Target, an Arm DNA-binding domain-containing protein from Neisseria: MKLNERQIKNAIPSEKPFKLNDGKGLYLYINRNGGKLWRFDFSYNGKRKTLSIGKYPTVSLVEARQAAENARCLLVSPPYFYTTICI

Starting binder, a nanobody (VHH): QVQLQESGGGLVQPGGSLRLSCAASGSSFRYLLFGWYRQAPGKQRELVAAIRNNGSTNYADSVKGRFTISRDNAKNTVYLQMNSLKPEDTAVYYCTAIELIELAYYWGQGTQVTVSS

Predicted starting complex, target first:
């Protein structure tokens, strides 16, 4: 389930965009032009949303996981009733 | 595009205080959720404090009671007041933001905080 650096570096673009899942809503989106974009899917107020985290390799795998964890703590319902940071 | 500018880092003795600032531009400030991360040498980056657009806050257990995050909507700035600093607080501190309209994560460049005798 979890990605490693070899899988990310070896990902080759195709005619259709595709994604490589890291789990818990985090994935790497590979567009047709070869761009590698970190995205995080979540639900907020009953709607499906996608957070753009940044481009690989500018945003590393470790940084993307940390950003997704922060987003999970702040955005996933109900955010106002949970004050503990997910460290 | 949101831009984040950190300031206020430096060298301080144990028990001292520092106030970090994060000025935000490029979006309406009320639609930004902010966080402060830190990364000590040889360690993973960790979330230290977060503040929502409604003013509610979260803190890591290691800093509760010592650190206070706040926002000044008139100045488009988020602060991290760090009191009772310990050598273990030595790290690069990063401001981050989640922008709620476009749903994008933004990263600051970081500011060094060093706590040593």
């Amino acid at each position: 389930m979890k990605l490693n650096e070899r899988q990310i570096k070896n990902a080759i673009p195709s005619e259709k965009p595709f994604k490589l899942n890291d789990g818990k809503g985090l994935y790497l989106y590979i567009n047709r032009n070869g761009g590698k974009l970190w995205r995080f899917d979540f639900s907020y107020n009953g709607k499906r949303k996608t957070l753009s985290i940044g481009k690989y390799p500018t945003v590393s795998l470790v940084e993307a996981r940390q950003a997704a964890e922060n987003a999970r703590c702040l955005l996933v319902s109900p955010p106002y009733f949970y004050t503990t940071i997910c460290i | 595009q949101v831009q984040l500018q950190e300031s206020g880092g430096g060298l301080v003795q144990p028990g001292g205080s520092l106030r970090l600032s994060c000025a935000a531009s490029g979006s309406s400030f009320r639609y930004l959720l902010f966080g402060w991360y830190r990364q000590a040498p040889g360690k993973q980056r960790e979330l230290v404090a977060a503040i929502r657009n409604n003013g509610s806050t979260n803190y890591a257990d290691s800093v509760k009671g010592r650190f206070t995050i706040s926002r000044d909507n008139a100045k488009n700035t988020v602060y991290l007041q760090m009191n009772s600093l310990k050598p273990e607080d030595t790290a690069v501190y990063y401001c981050t933001a989640i922008e709620l309209i476009e749903l994008a994560y933004y990263w600051g460049q970081g500011t060094q905080v060093t706590v040593s005798s």

The site combines a helical face of the target, from Val62 to Leu75, with strand residues Phe42, Tyr44 and Lys49 to Ile53, and loop residues such as Tyr80 and Ile87. In the starting design, binder Leu103 and Tyr105 in CDR3 form backbone hydrogen bonds with target Ser52, framework residues rest on the helix, and CDR2 meets target Leu74. Numbering is sequential along each chain and follows no antibody scheme. All structures and binding effects here are computed, not measured.

## Variant 1

N58P+A104P is predicted to impair binding severely, and no reliable complex emerges. Binder Asn58 (CDR2) only grazes target Leu74, and Ala104 (CDR3) grazes target Leu51 and Ser52. A proline between the two residues that pair with the target strand could distort their backbone, although either mutation may be responsible.

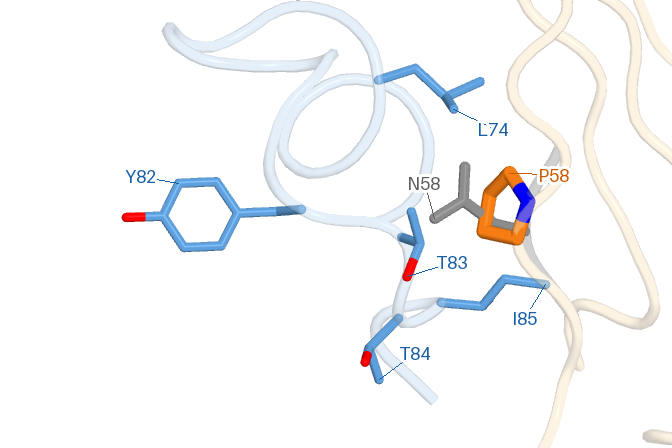
N58P on the earlier design's pose near target Leu74 and Tyr82 to Ile85, with the old side chain gray, the new one orange and the target blue. Each close-up shows one of several predicted models, with close polar atoms joined by dashes; the description keeps to bonds found in a majority of the models.

## Variant 2

I98L, in CDR3, is inferior by the score. Leucine keeps isoleucine's contact with target Ala71 and adds Leu51, but binder Ala50 loses target Leu74. Moving the side chain's branch point may shift how the binder sits on the helix.

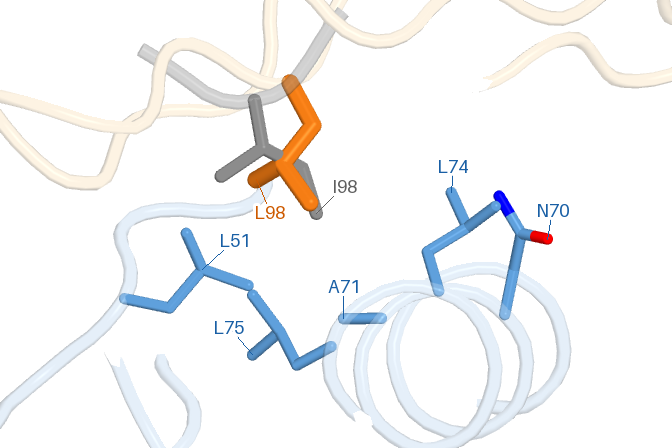
I98L among target Leu51, Ala71, Leu74 and Leu75.

## Variant 3

S56Y is predicted to be harmless, but brings no gain. Binder Ser56 in CDR2 has no persistent partner, whereas tyrosine lies against target Phe81. This aromatic contact apparently adds little, and serine stays.

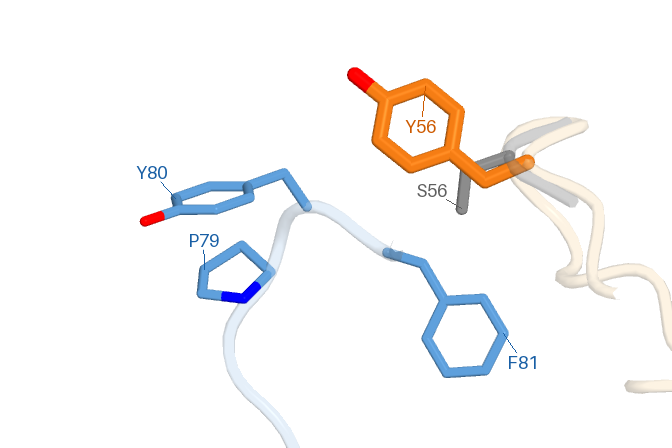
S56Y beside target Pro79, Tyr80 and Phe81.

## Variant 4

L103A is predicted to be harmful. Binder Leu103 covers target Phe42, Lys49, Thr50 and Leu51. Alanine retains only Phe42 and Lys49, and the backbone bond to target Ser52 disappears, though binder Ile98 gains target Leu74. Leucine's nonpolar bulk probably helps hold CDR3 against the strand.

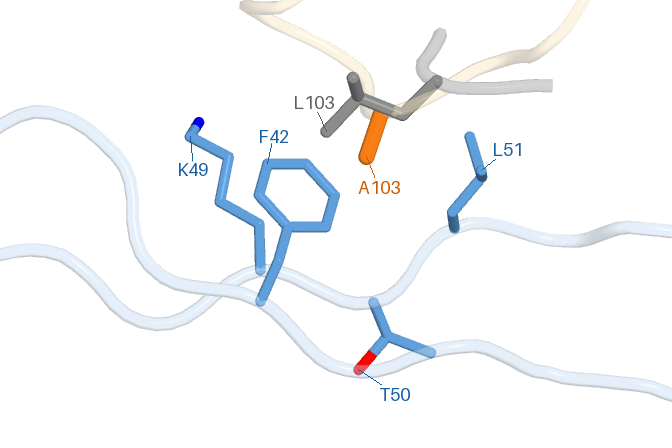
L103A against target Phe42, Lys49, Thr50 and Leu51.

## Variant 5

With L103P+Y105K, the design is far inferior by the score and has no dependable pose. Both mutated residues originally bond to target Ser52, and Tyr105 also touches target Ile53 and Ala67 and hydrogen-bonds to Asn70. Proline lacks a backbone NH and lysine puts a charge in place of a ring, so either could disrupt this region.

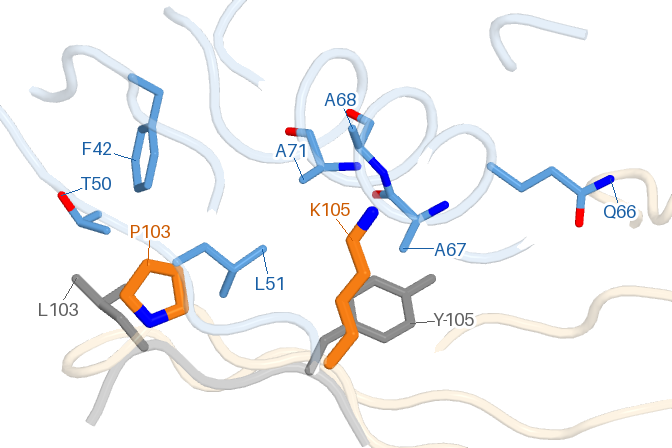
L103P+Y105K on the earlier pose, near target Phe42, Leu51, Ala67 and Ala71.

## Variant 6

R52H+Y105I is predicted to impair binding greatly, leaving the docking uncertain. Binder Arg52 in CDR2 bonds to the backbone of target Leu74 and touches Pro79. Histidine may be too short for that reach, and isoleucine may fill the space of Tyr105 poorly. The two effects cannot be separated.

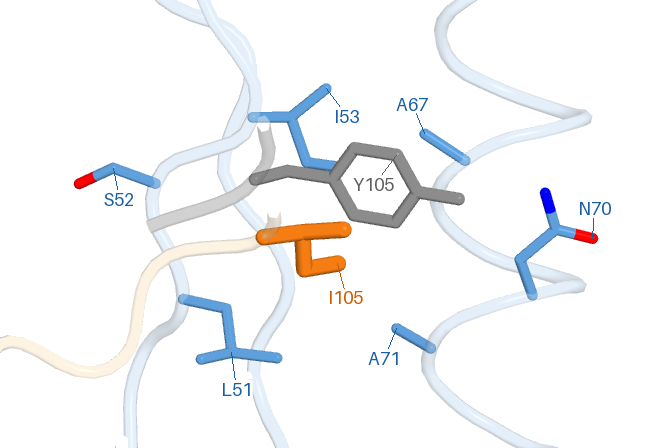
Y105I with target Leu51, Ser52, Ile53, Ala67 and Asn70.

## Variant 7

Y105F leaves predicted binding about the same. Phenylalanine keeps the backbone bond to target Ser52 and lies against Ala67 and Asn70. It gives up the Asn70 hydrogen bond and the Ile53 contact, and binder Arg52 loses its bond to target Leu74. The hydroxyl thus appears dispensable, though the running best keeps tyrosine.

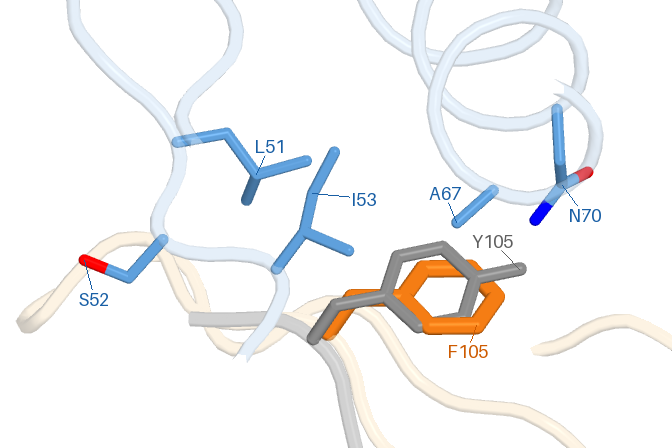
Y105F between target Ser52, Ile53, Ala67 and Asn70.

## Variant 8

N58R+Y105T is predicted to be very harmful, and its placement on the target is unresolved. Arginine adds bulk and charge where binder Asn58 hardly meets target Leu74. Threonine is probably too small to span the target's strand and helix as Tyr105 does.

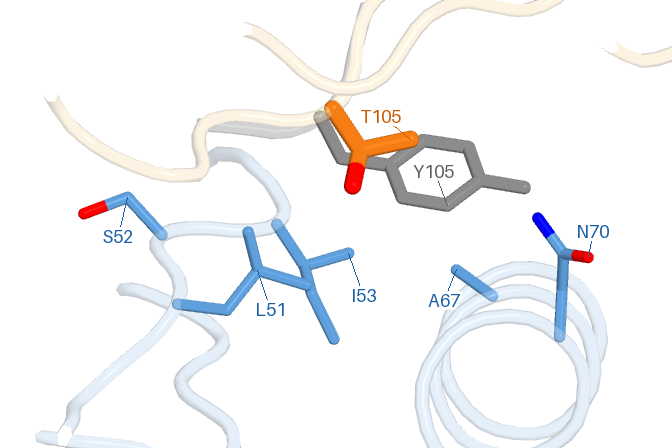
Y105T on the earlier pose, facing target Ser52, Ile53, Ala67 and Asn70.

## Variant 9

For L33V+Y105T, the prediction is greatly impaired binding, with no trustworthy complex. Binder Leu33 in CDR1 only brushes target Leu74 and Leu75, and valine is a conservative replacement. Y105T, shared with the previous variant, is the likelier cause, though it is never tested alone.

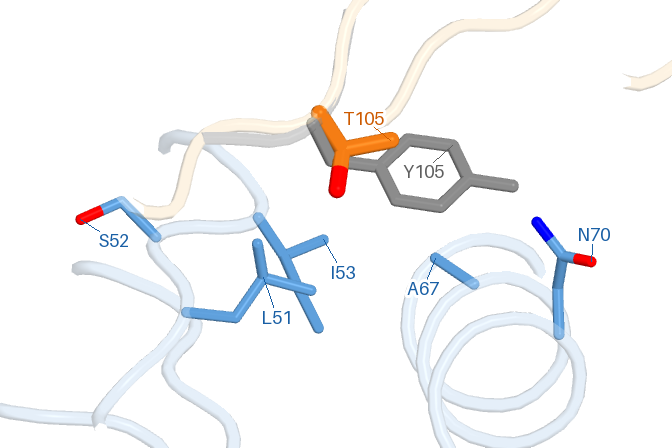
Y105T of this variant on the earlier pose, near target Leu51, Ile53 and Asn70.

## Variant 10

Y59H+Y105N is much inferior by the score and yields no settled pose. Binder Tyr59 in CDR2 has only a marginal contact with target Thr83, so suspicion falls on position 105. Asparagine can form hydrogen bonds but offers little nonpolar surface to target Ile53 and Ala67.

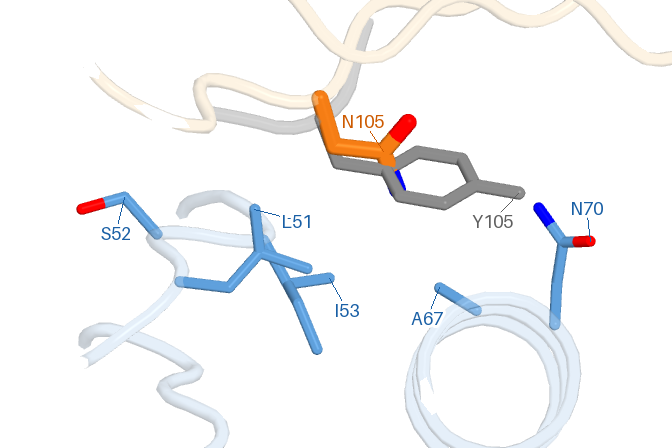
Y105N on the earlier pose, beside target Ile53, Ala67 and Asn70.

## Variant 11

L33G+A104P is predicted to impair binding sharply, without a credible docking. Both original side chains touch the target only lightly, which suggests a backbone effect. Glycine may loosen CDR1, while proline, as in variant 1, may bend CDR3 away from target Ser52.

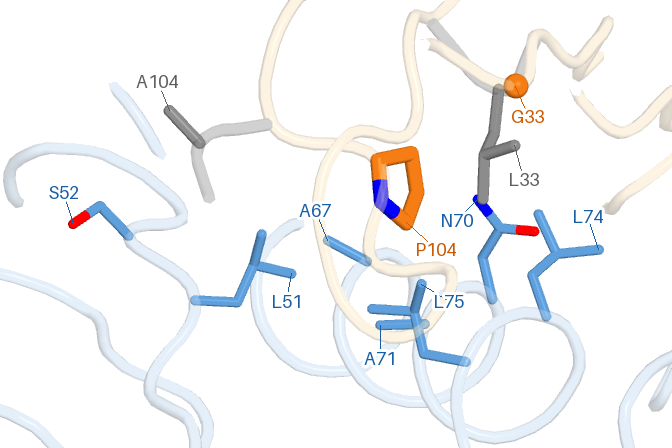
L33G+A104P on the earlier pose, with target Leu51, Ser52, Leu74 and Leu75.

## Variant 12

L100H+Y105H is predicted to be strongly harmful, and no binding mode is well supported. Binder Leu100 in CDR3 merely skims target Leu75. At position 105, histidine's smaller, more polar ring may not substitute for tyrosine or phenylalanine, although the accompanying mutation prevents a firm assignment.

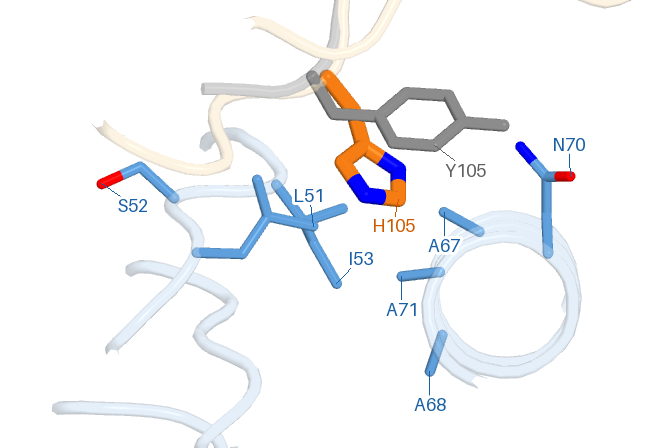
Y105H on the earlier pose, among target Ile53, Ala67, Asn70 and Ala71.

## Variant 13

I98T alone is far inferior by the score, and the complex becomes uncertain. Threonine keeps isoleucine's branching but is shorter and brings a hydroxyl to the nonpolar surface around target Ala71. Together with I98L, this suggests that both shape and hydrophobicity matter here.

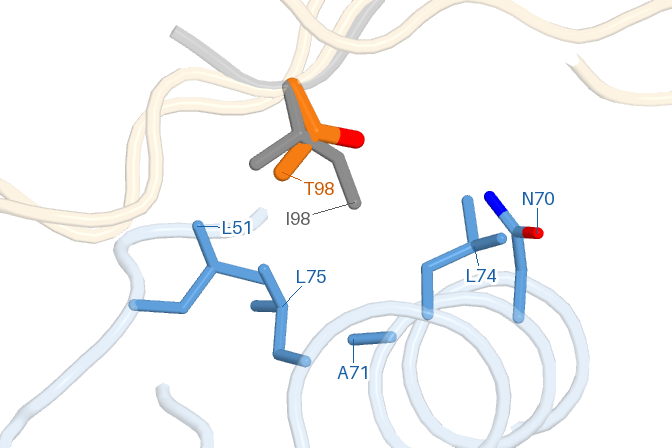
I98T on the earlier pose, near target Leu51, Ala71, Leu74 and Leu75.

## Variant 14

N54D is predicted to improve binding, and replaces the starting design as the running best. Neither asparagine nor aspartate at this CDR2 position contacts the target consistently, so the contacts do not explain the gain.

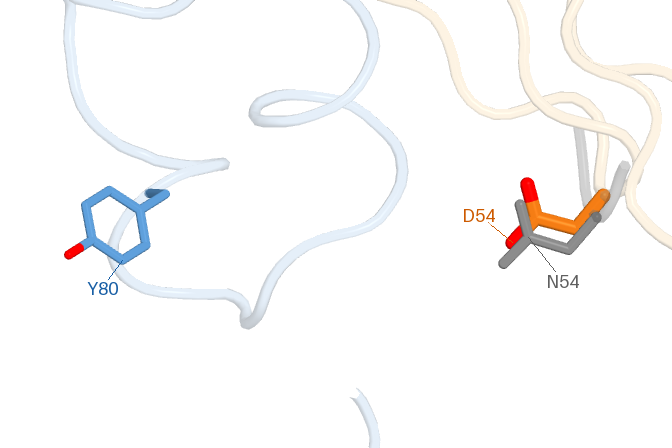
N54D near target Tyr80.

## Variant 15

L33R+A104R, added to N54D, is superior by the score and is carried forward. In the running best, binder Leu33 rests on target Leu74. Arginine keeps that contact and adds a hydrogen bond to the same residue's backbone, while Arg104, like alanine, only grazes the target strand.

Elsewhere, binder Leu47 gains target Cys73 and Ile98 gains target Leu51. Binder Tyr37 loses its contacts with target Gln66 and Asn70, and Arg45 its packing against target Glu63. Arginine's ability to both pack and donate hydrogen bonds at position 33 may contribute, but neither mutation is isolated.

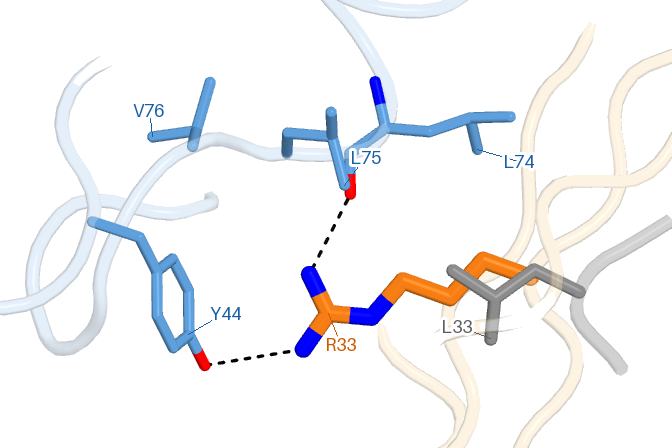
L33R with target Tyr44, Leu74, Leu75 and Val76.

## Variant 16

Y31N+N58D is predicted to be helpful and joins the running best. Position 31 in CDR1 has no lasting target contact with either residue. Binder Asn58, by now against target Cys73 and Cys86, becomes an aspartate against Cys86 and Ile87. Binder Arg33 gains a bond to the backbone of target Val76, while Arg45 loses its salt bridge to target Glu63 and Ala50 its contact with target Leu74. The binder may be settling toward the far end of the helix, but the cause cannot be assigned to one mutation.

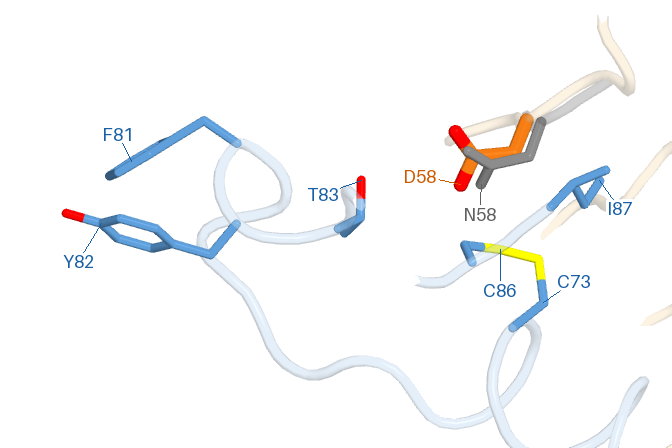
N58D beside target Cys73, Cys86 and Ile87.

## Variant 17

R52K is predicted to impair binding, so arginine stays. In the running best, binder Arg52 bonds to the backbone of target Cys73 and lies against Tyr80. Lysine bonds instead to the backbone of target Val76. Binder Arg33 loses its own Val76 bond and its packing on Leu74, and Trp107 loses target Ala67. Positive charge alone seems insufficient, and arginine's flat guanidinium group probably fits better.

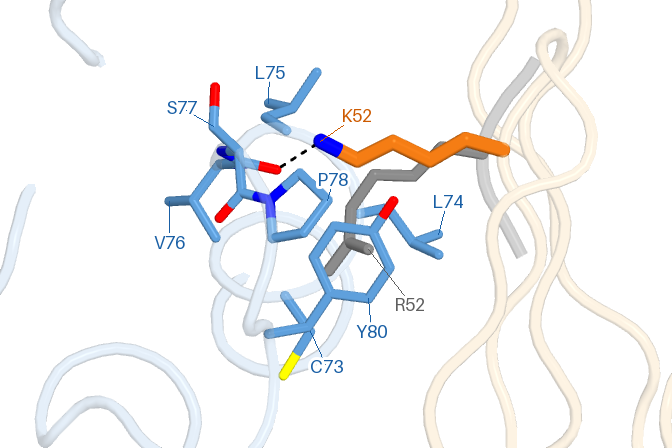
R52K near target Cys73, Val76 and Tyr80.

## What the predictions favor

The overall best is variant 16, carrying Y31N+L33R+N54D+N58D+A104R: QVQLQESGGGLVQPGGSLRLSCAASGSSFRNLRFGWYRQAPGKQRELVAAIRNDGSTDYADSVKGRFTISRDNAKNTVYLQMNSLKPEDTAVYYCTAIELIELRYYWGQGTQVTVSS

It is far superior to the starting design by the score, and its interface is modelled with confidence.

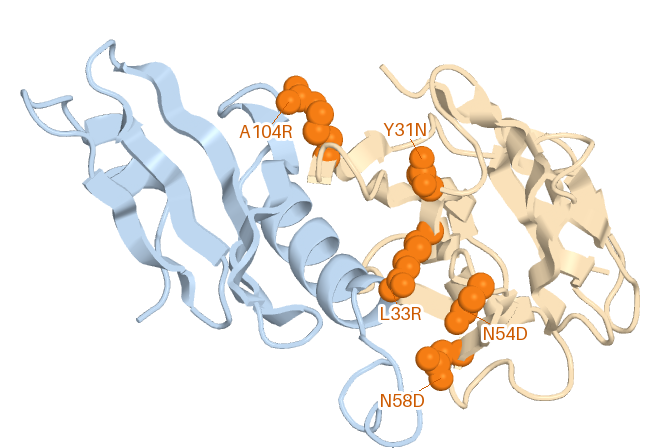
The final complex, with the target pale blue, the binder pale orange and side chains that differ from the start as orange spheres.

The predictions favor a nonpolar CDR3 core that pairs with target Ser52 through its backbone. Leucine at binder position 103 covers the strand, isoleucine at 98 meets target Leu51, Ala71, Leu74 and Leu75, and tyrosine or phenylalanine at 105 bridges strand and helix. Framework Tyr37, Arg45, Leu47 and Trp107 complete the helical contact.

Around the end of the helix, they favor hydrogen-bonding side chains. Binder Arg52 reaches the backbone of target Cys73, and Arg33, introduced in a pair, reaches target Tyr44 and the backbone of Leu74 and Val76. Aspartate is preferred to asparagine at 54 and bonds to target Tyr80 in the final model.

The predictions disfavor leucine or threonine at 98, alanine at 103 and lysine at 52. Proline at 103 or 104, and replacements other than phenylalanine at 105, also look best avoided, although that evidence comes entirely from paired mutations.